# A nanobody against the pyocin activator PrtN

The starting design is a 117-residue nanobody set against a largely hydrophobic face of the pyocin activator protein PrtN, from Pseudomonadota.

Target sequence: MECTTLKTVFLLMAQYDARAVIPIEWVARDFFSHLTADNLVRKISAGAIALPLVRMEDSVRSAKGISLLDLAAYIDRRVEAARKECRQLTGQGGR

Starting nanobody: QVQLQESGGGLVQAGGSLRLSCKASGILLSDYYVTWYRQAPGKERELVALIYPDGETETVDSVKGRFTISRDNVQNTVYLEMNNLKPEDTAVYYCNALGAVTGASYWGQGTQVTVSS

Structure prediction before any mutation:
Amino acid sequence: MECTTLKTVFLLMAQYDARAVIPIEWVARDFFSHLTADNLVRKISAGAIALPLVRMEDSVRSAKGISLLDLAAYIDRRVEAARKECRQLTGQGGR
Amino acid sequence: QVQLQESGGGLVQAGGSLRLSCKASGILLSDYYVTWYRQAPGKERELVALIYPDGETETVDSVKGRFTISRDNVQNTVYLEMNNLKPEDTAVYYCNALGAVTGASYWGQGTQVTVSS
């Protein structure tokens, strides 16, 4: 758990040069390649994707992004959910 | 006012060693993810090493076993110990601090490391 969390932050800092807020277009390109940036924003706003959306202003036209640290935490949650599913499918949860 | 100041760079022969320092004021580095990046002429900046708030560390494969990142909380300073230096390690080395709670990102101005053959 801790090891996976530490590795994700390291990788994101390497990819984005310790950028505090990653532009939403980059998040979509790099982690949600099945979605456009607009579709990603809509899914986040509807609560379908549990990522806090950062708006640089109080305008709907404002530049939008995701905190690097929030993205790391989100990735770690998705990976842990996948590990749990894998354990269940391979019978490691027991009978 | 937050400031990061790198020092310890210089000219060294291949196989030599240097220790870089990143001294902070205005923040406590133990509350930050602290990284060393480097940028060689004509190349993109690349991450070299990271120390976490809890003191765990990571290094990239190209410098693993040669470079060590560490932190002195009393001096509020993060170090990069560089051993067995190679000409390809020649770059400007930058310190970055990213707030573990705030996400605020601060950069130093860099220190030049030149490794001669």

Residues are numbered sequentially along each chain, not by an antibody scheme. All structures and outcomes here are computed predictions, and real binding may differ.

The target offers a helix carrying L6, V9, F10, M13 and A14, followed by a loop from D17 to A20, with L69 nearby. The nanobody covers the helix with Y33 and T35 of CDR1, L50, Y52 and E58 of CDR2, and framework L47. Its N96, L98 and S105 in CDR3 meet the loop, as do framework Y37 and W107. The binder's Y37, Y52 and S105 also form hydrogen bonds to the target backbone.

Each step modifies the running best and is compared with it.

## Step 1: T35S and E58M

The binder's T35 rests against target M13, and E58 lies on target F10. Substituting both is predicted to be beneficial, and the pair is carried forward. M58 keeps F10 and adds target K7, while S35 only grazes M13 and the binder's Y33 loses it. Methionine plausibly suits an aromatic neighbour better than a carboxylate does, but the two effects cannot be separated.

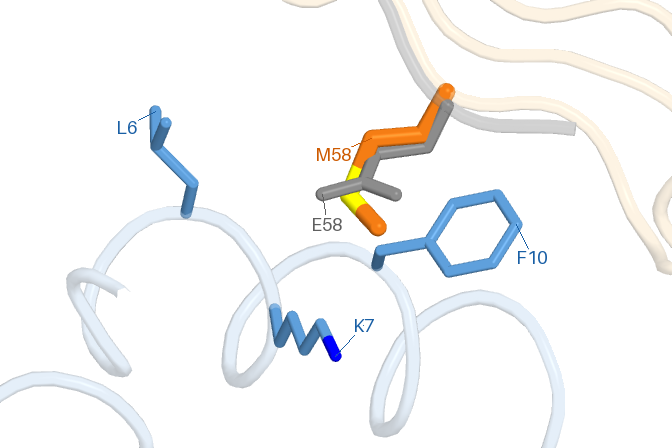
E58M beside target L6, K7 and F10, with the old side chain in gray, the new one in orange and target residues in blue. Here and below, any dashes link polar atoms that lie close in one sampled model; a bond that most other predictions lack is treated as absent in the text.

## Step 2: L98I

In CDR3, L98 touches target M13 and L69. Isoleucine here is inferior by the score, so leucine stays. I98 retains both contacts and adds target A18, which the binder's W107 also reaches. The contacts do not explain the decline, though branching next to the backbone may fit less comfortably.

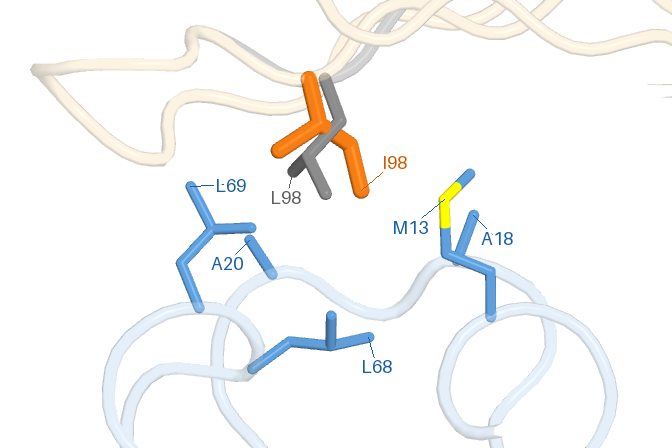
L98I with target M13, A18, A20, L68 and L69.

## Step 3: S35Y and S105A

The binder's S35 sits at the edge of target M13, while S105 hydrogen-bonds to the backbone of target A18. Together the substitutions are predicted to be strongly deleterious and are dropped. The nanobody can no longer be placed reliably. A tyrosine may be too large for position 35, but alanine also removes a hydroxyl, and neither is tested alone.

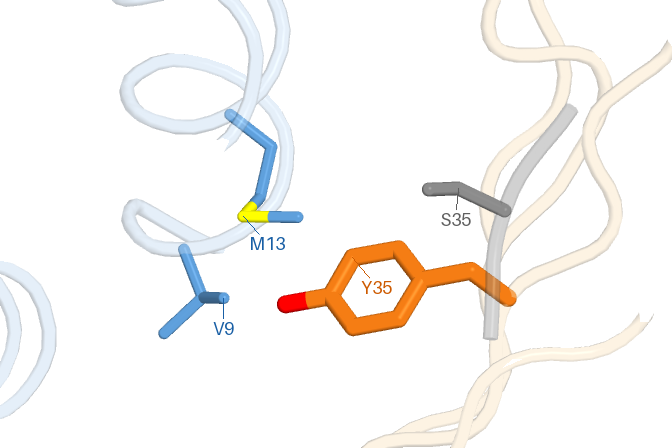
S35Y with target V9 and M13.

## Step 4: S105M

Here the serine bonded to the backbone of target A18 becomes methionine. The change is predicted to be neutral, and serine is retained. M105 lies against target A18 and A20, the binder's R45 reaches target D17, and W107 shifts from D17 to A18. The new packing may offset the lost hydrogen bond, which appears replaceable.

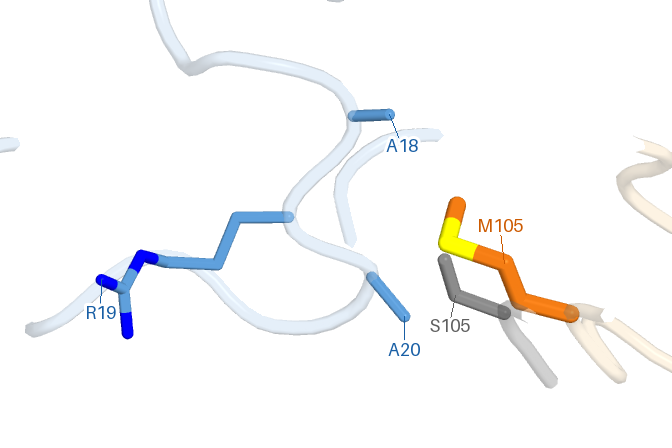
S105M with target A18, R19 and A20.

## Step 5: G103L

G103 in CDR3 has no side chain and only brushes target A20 and L69. With leucine, the design is far superior by the score and becomes the running best. L103 reaches V21 and V54 of the target, probably burying a hydrophobic patch that glycine leaves uncovered. Elsewhere, the binder's Y52 gains target V9 and W107 gains A18, while L98 loses L69.

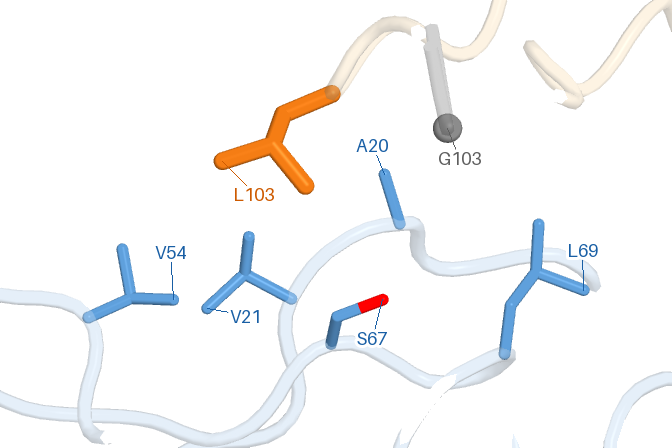
G103L with target A20, V21, V54, S67 and L69.

## Step 6: T59Q

T59 in CDR2 makes only glancing contact with target F10. Glutamine is predicted to be neutral and is not adopted. It stays just as peripheral, so its longer polar side chain seems to find no partner.

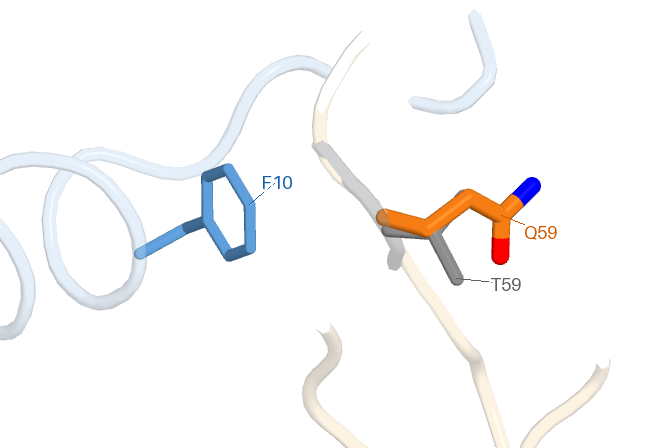
T59Q with target F10.

## Step 7: G99A

G99 in CDR3 lies at the fringe of target L69. Adding a methyl group is predicted to be deleterious, and glycine remains. A99 is equally marginal to L69, so the contacts offer no explanation. The loop may need a backbone conformation that glycine adopts more easily.

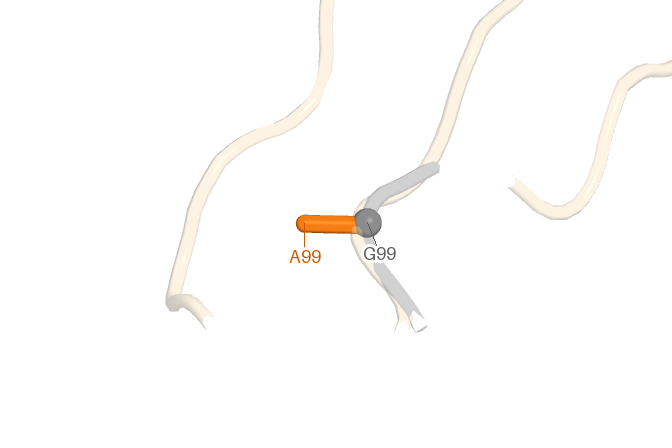
G99A, with no target residue close enough to be drawn.

## Step 8: N96Y

N96, at the base of CDR3, sits against target A18. The tyrosine variant is far inferior by the score and is discarded. No dependable binding arrangement emerges from the prediction. The likeliest reading is that an aromatic ring crowds the spot where the target loop meets the nanobody.

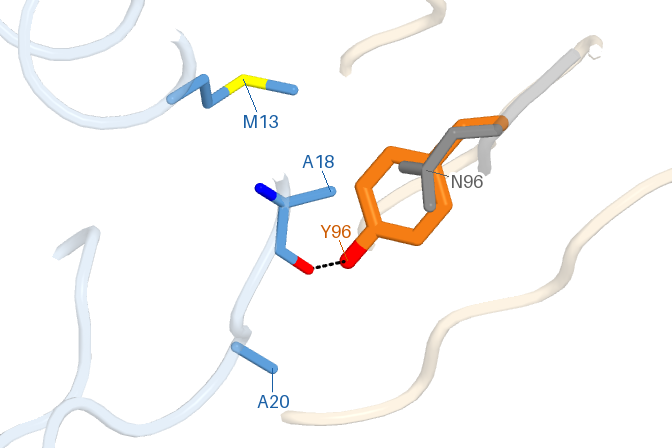
N96Y with target M13, A18 and A20.

## Step 9: L98Y

In the running best, L98 contacts target M13 and A20. Tyrosine is predicted to be strongly deleterious, so leucine stays. Y98 hydrogen-bonds to the backbone of target A20 and L68 and touches both, along with L69, which the binder's A100 also gains. It loses M13, however. The new bonds apparently cannot pay for fitting a large polar ring into a site that suits leucine.

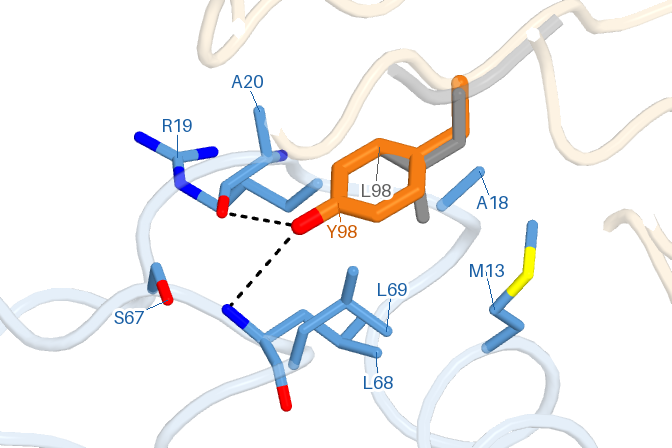
L98Y with target M13, A18, R19, A20, S67, L68 and L69.

## Step 10: T59W

The binder's T59, on the margin of target F10, now becomes tryptophan. The score finds it neither superior nor inferior, and threonine stays. Even this large ring only skims F10. Taken with glutamine, this suggests the side chain points mostly away from the interface.

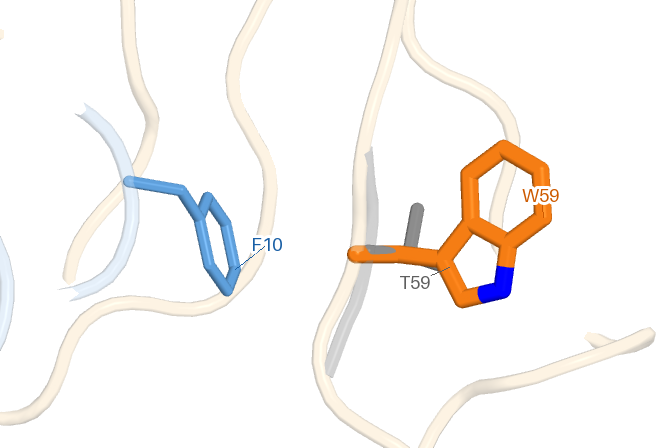
T59W with target F10.

## Step 11: L50M

L50 in CDR2 lies over target F10 and M13. Methionine is predicted to be neutral and is not carried forward. M50 keeps both contacts and extends to target V9. A flexible hydrophobic chain seems to serve about as well as leucine.

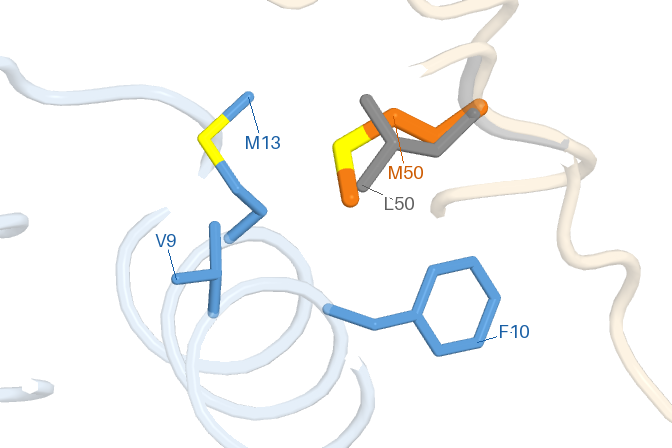
L50M with target V9, F10 and M13.

## Step 12: L50I and A100G

The binder's L50 covers target F10 and M13, while A100 in CDR3 just reaches target L69. The double substitution is inferior by the score and is set aside. Both new residues keep those contacts, but the binder's L47 loses M13. Altered packing on the helix or a looser CDR3 could be responsible, and this step alone cannot say which.

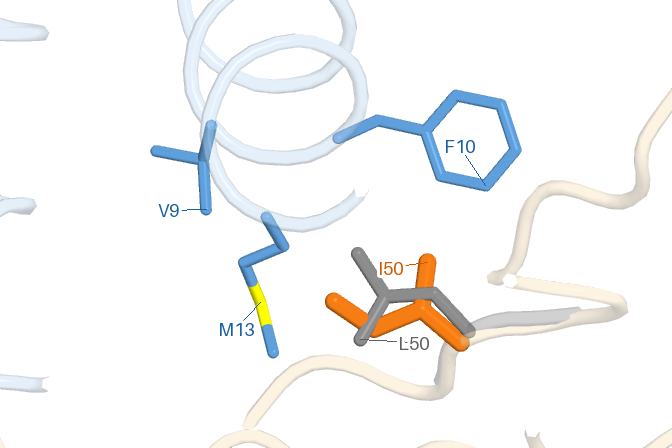
L50I with target V9, F10 and M13.

## Step 13: L98Y and A100V

The binder's L98 sits on target M13 and A20, and A100 is marginal to target L69. This pair is predicted to be strongly deleterious and is dropped. Y98 touches M13, A18, R19, A20 and L69, with hydrogen bonds to the R19 and A20 backbone, while V100 remains peripheral. Across the interface, the binder's Y52 leaves target L6 and V9 for K7, losing its hydrogen bond, and the binder's E56 forms a salt bridge with K7.

This looks like a shift of the whole nanobody. Y98 alone is already costly, and here it is so even with M13 retained, which points to its bulk more than to any one lost contact.

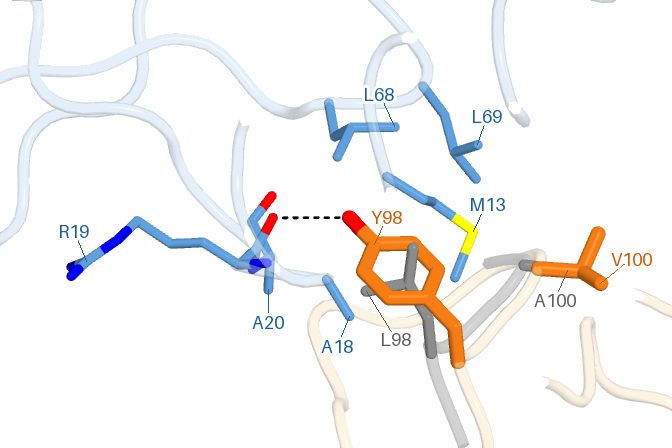
L98Y and A100V with target M13, A18, R19, A20, L68 and L69.

## Step 14: L103M and S105G

The binder's L103 spans target V21 and V54, and S105 bonds to the backbone of target A18. Changing both gives a design far inferior by the score, so both original residues stay. M103 holds only V54, and G105 makes no persistent contact. Unlike methionine at 105, glycine offers no packing in exchange for the hydrogen bond. Either loss, or both, may account for the result.

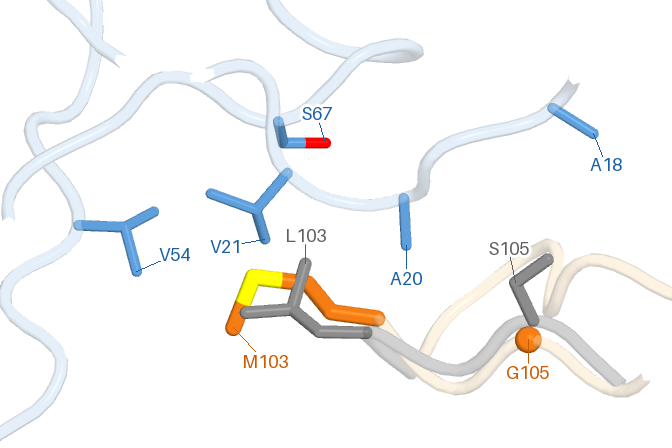
L103M and S105G with target A18, A20, V21, V54 and S67.

## Step 15: L103S

This time the leucine on target V21 and V54 is changed alone, to serine. The substitution is predicted to be deleterious and is not kept. S103 only brushes target A20 and V21. Like glycine, it is presumably too small to cover the two valines.

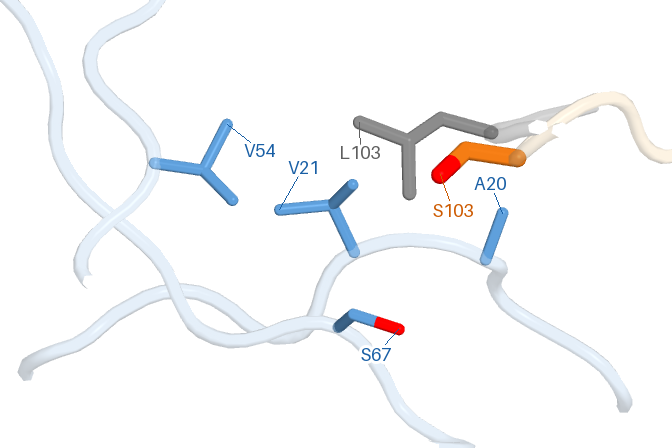
L103S with target A20, V21, V54 and S67.

## Step 16: L50I

The binder's L50, on target F10 and M13, becomes isoleucine with no accompanying change. The variant is inferior by the score, and leucine remains. I50 keeps both contacts, but the binder's L47 again loses M13, so A100G is not needed to explain step 12. Since methionine is tolerated, the problem is probably branching at the beta carbon, which may disturb neighbouring packing.

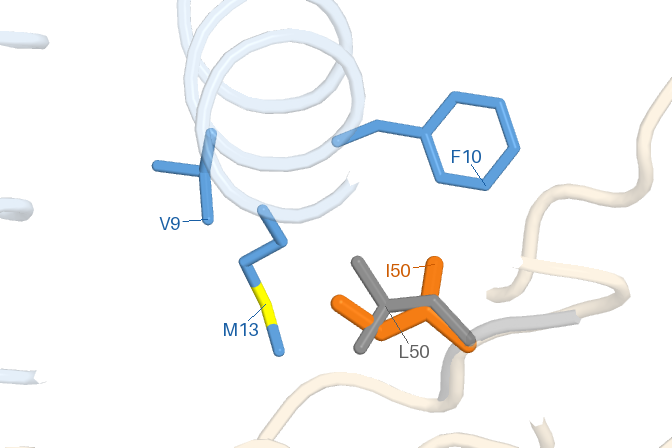
L50I with target V9, F10 and M13.

## Step 17: Y52N

Y52 in CDR2 touches target L6 and V9 and hydrogen-bonds to the L6 backbone. Asparagine is predicted to be beneficial and is carried forward. N52 keeps only the contact with L6, without the hydrogen bond. The binder's L50 gains target L6 and L98 regains L69, while E56 loses L6 and V60 loses F10. The smaller side chain may let the central leucines settle better against the target.

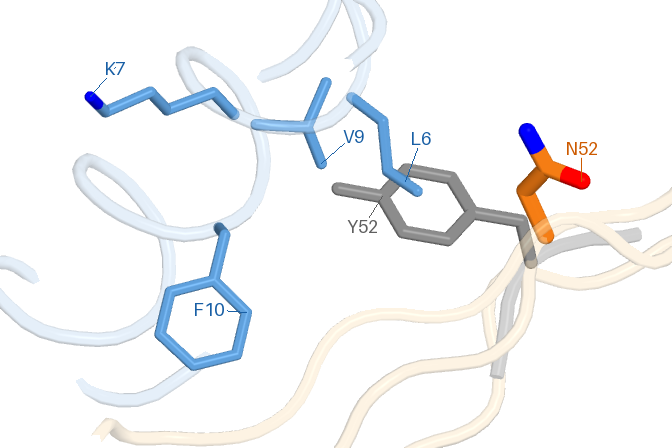
Y52N with target L6, K7, V9 and F10.

## The final design

The best design carries T35S, Y52N, E58M and G103L. It is far superior to the start by the score, and its interface is predicted with confidence.

Final nanobody: QVQLQESGGGLVQAGGSLRLSCKASGILLSDYYVSWYRQAPGKERELVALINPDGETMTVDSVKGRFTISRDNVQNTVYLEMNNLKPEDTAVYYCNALGAVTLASYWGQGTQVTVSS

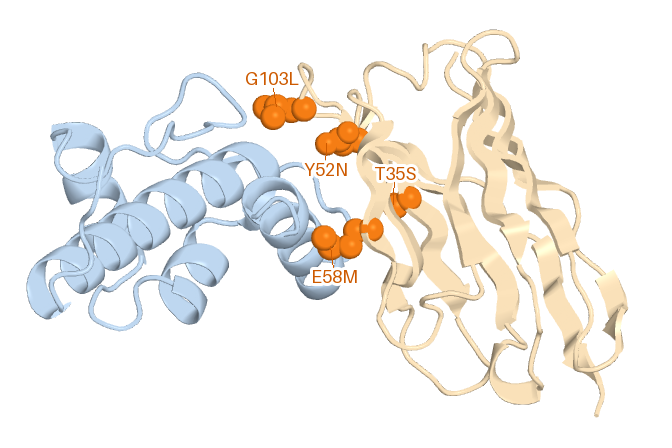
The whole final complex, with the target in pale blue, the binder in pale orange and the side chains that differ from the start as orange spheres.

## What PrtN wants from a binder

The predictions favor hydrophobic cover for the target helix from L6 to A14, supplied by the binder's Y33, L47, L50 and M58. Position 50 takes leucine or methionine, and asparagine is preferred to tyrosine at 52. In CDR3, leucine at 98 is favored for target M13, A20 and L69. Leucine at 103, reaching target V21 and V54, gives the largest predicted gain of any step.

The target loop is met with more polar chemistry. The binder's Y37 bonds to the backbone of M13 and A18, R45 forms a salt bridge with D17, and W107 lies over D17 and A18, although none of these three is varied. N96 fits against A18, and position 105 can offer either serine's hydrogen bond or methionine's packing.

The predictions disfavor isoleucine at 50 or 98, tyrosine at 96 or 98 and possibly 35, a small residue at 103, and alanine in place of G99. Position 59 appears indifferent. Overall they favor side chains that fit the available space and cover hydrophobic surface, since extra hydrogen bonds do not make up for a poor fit here.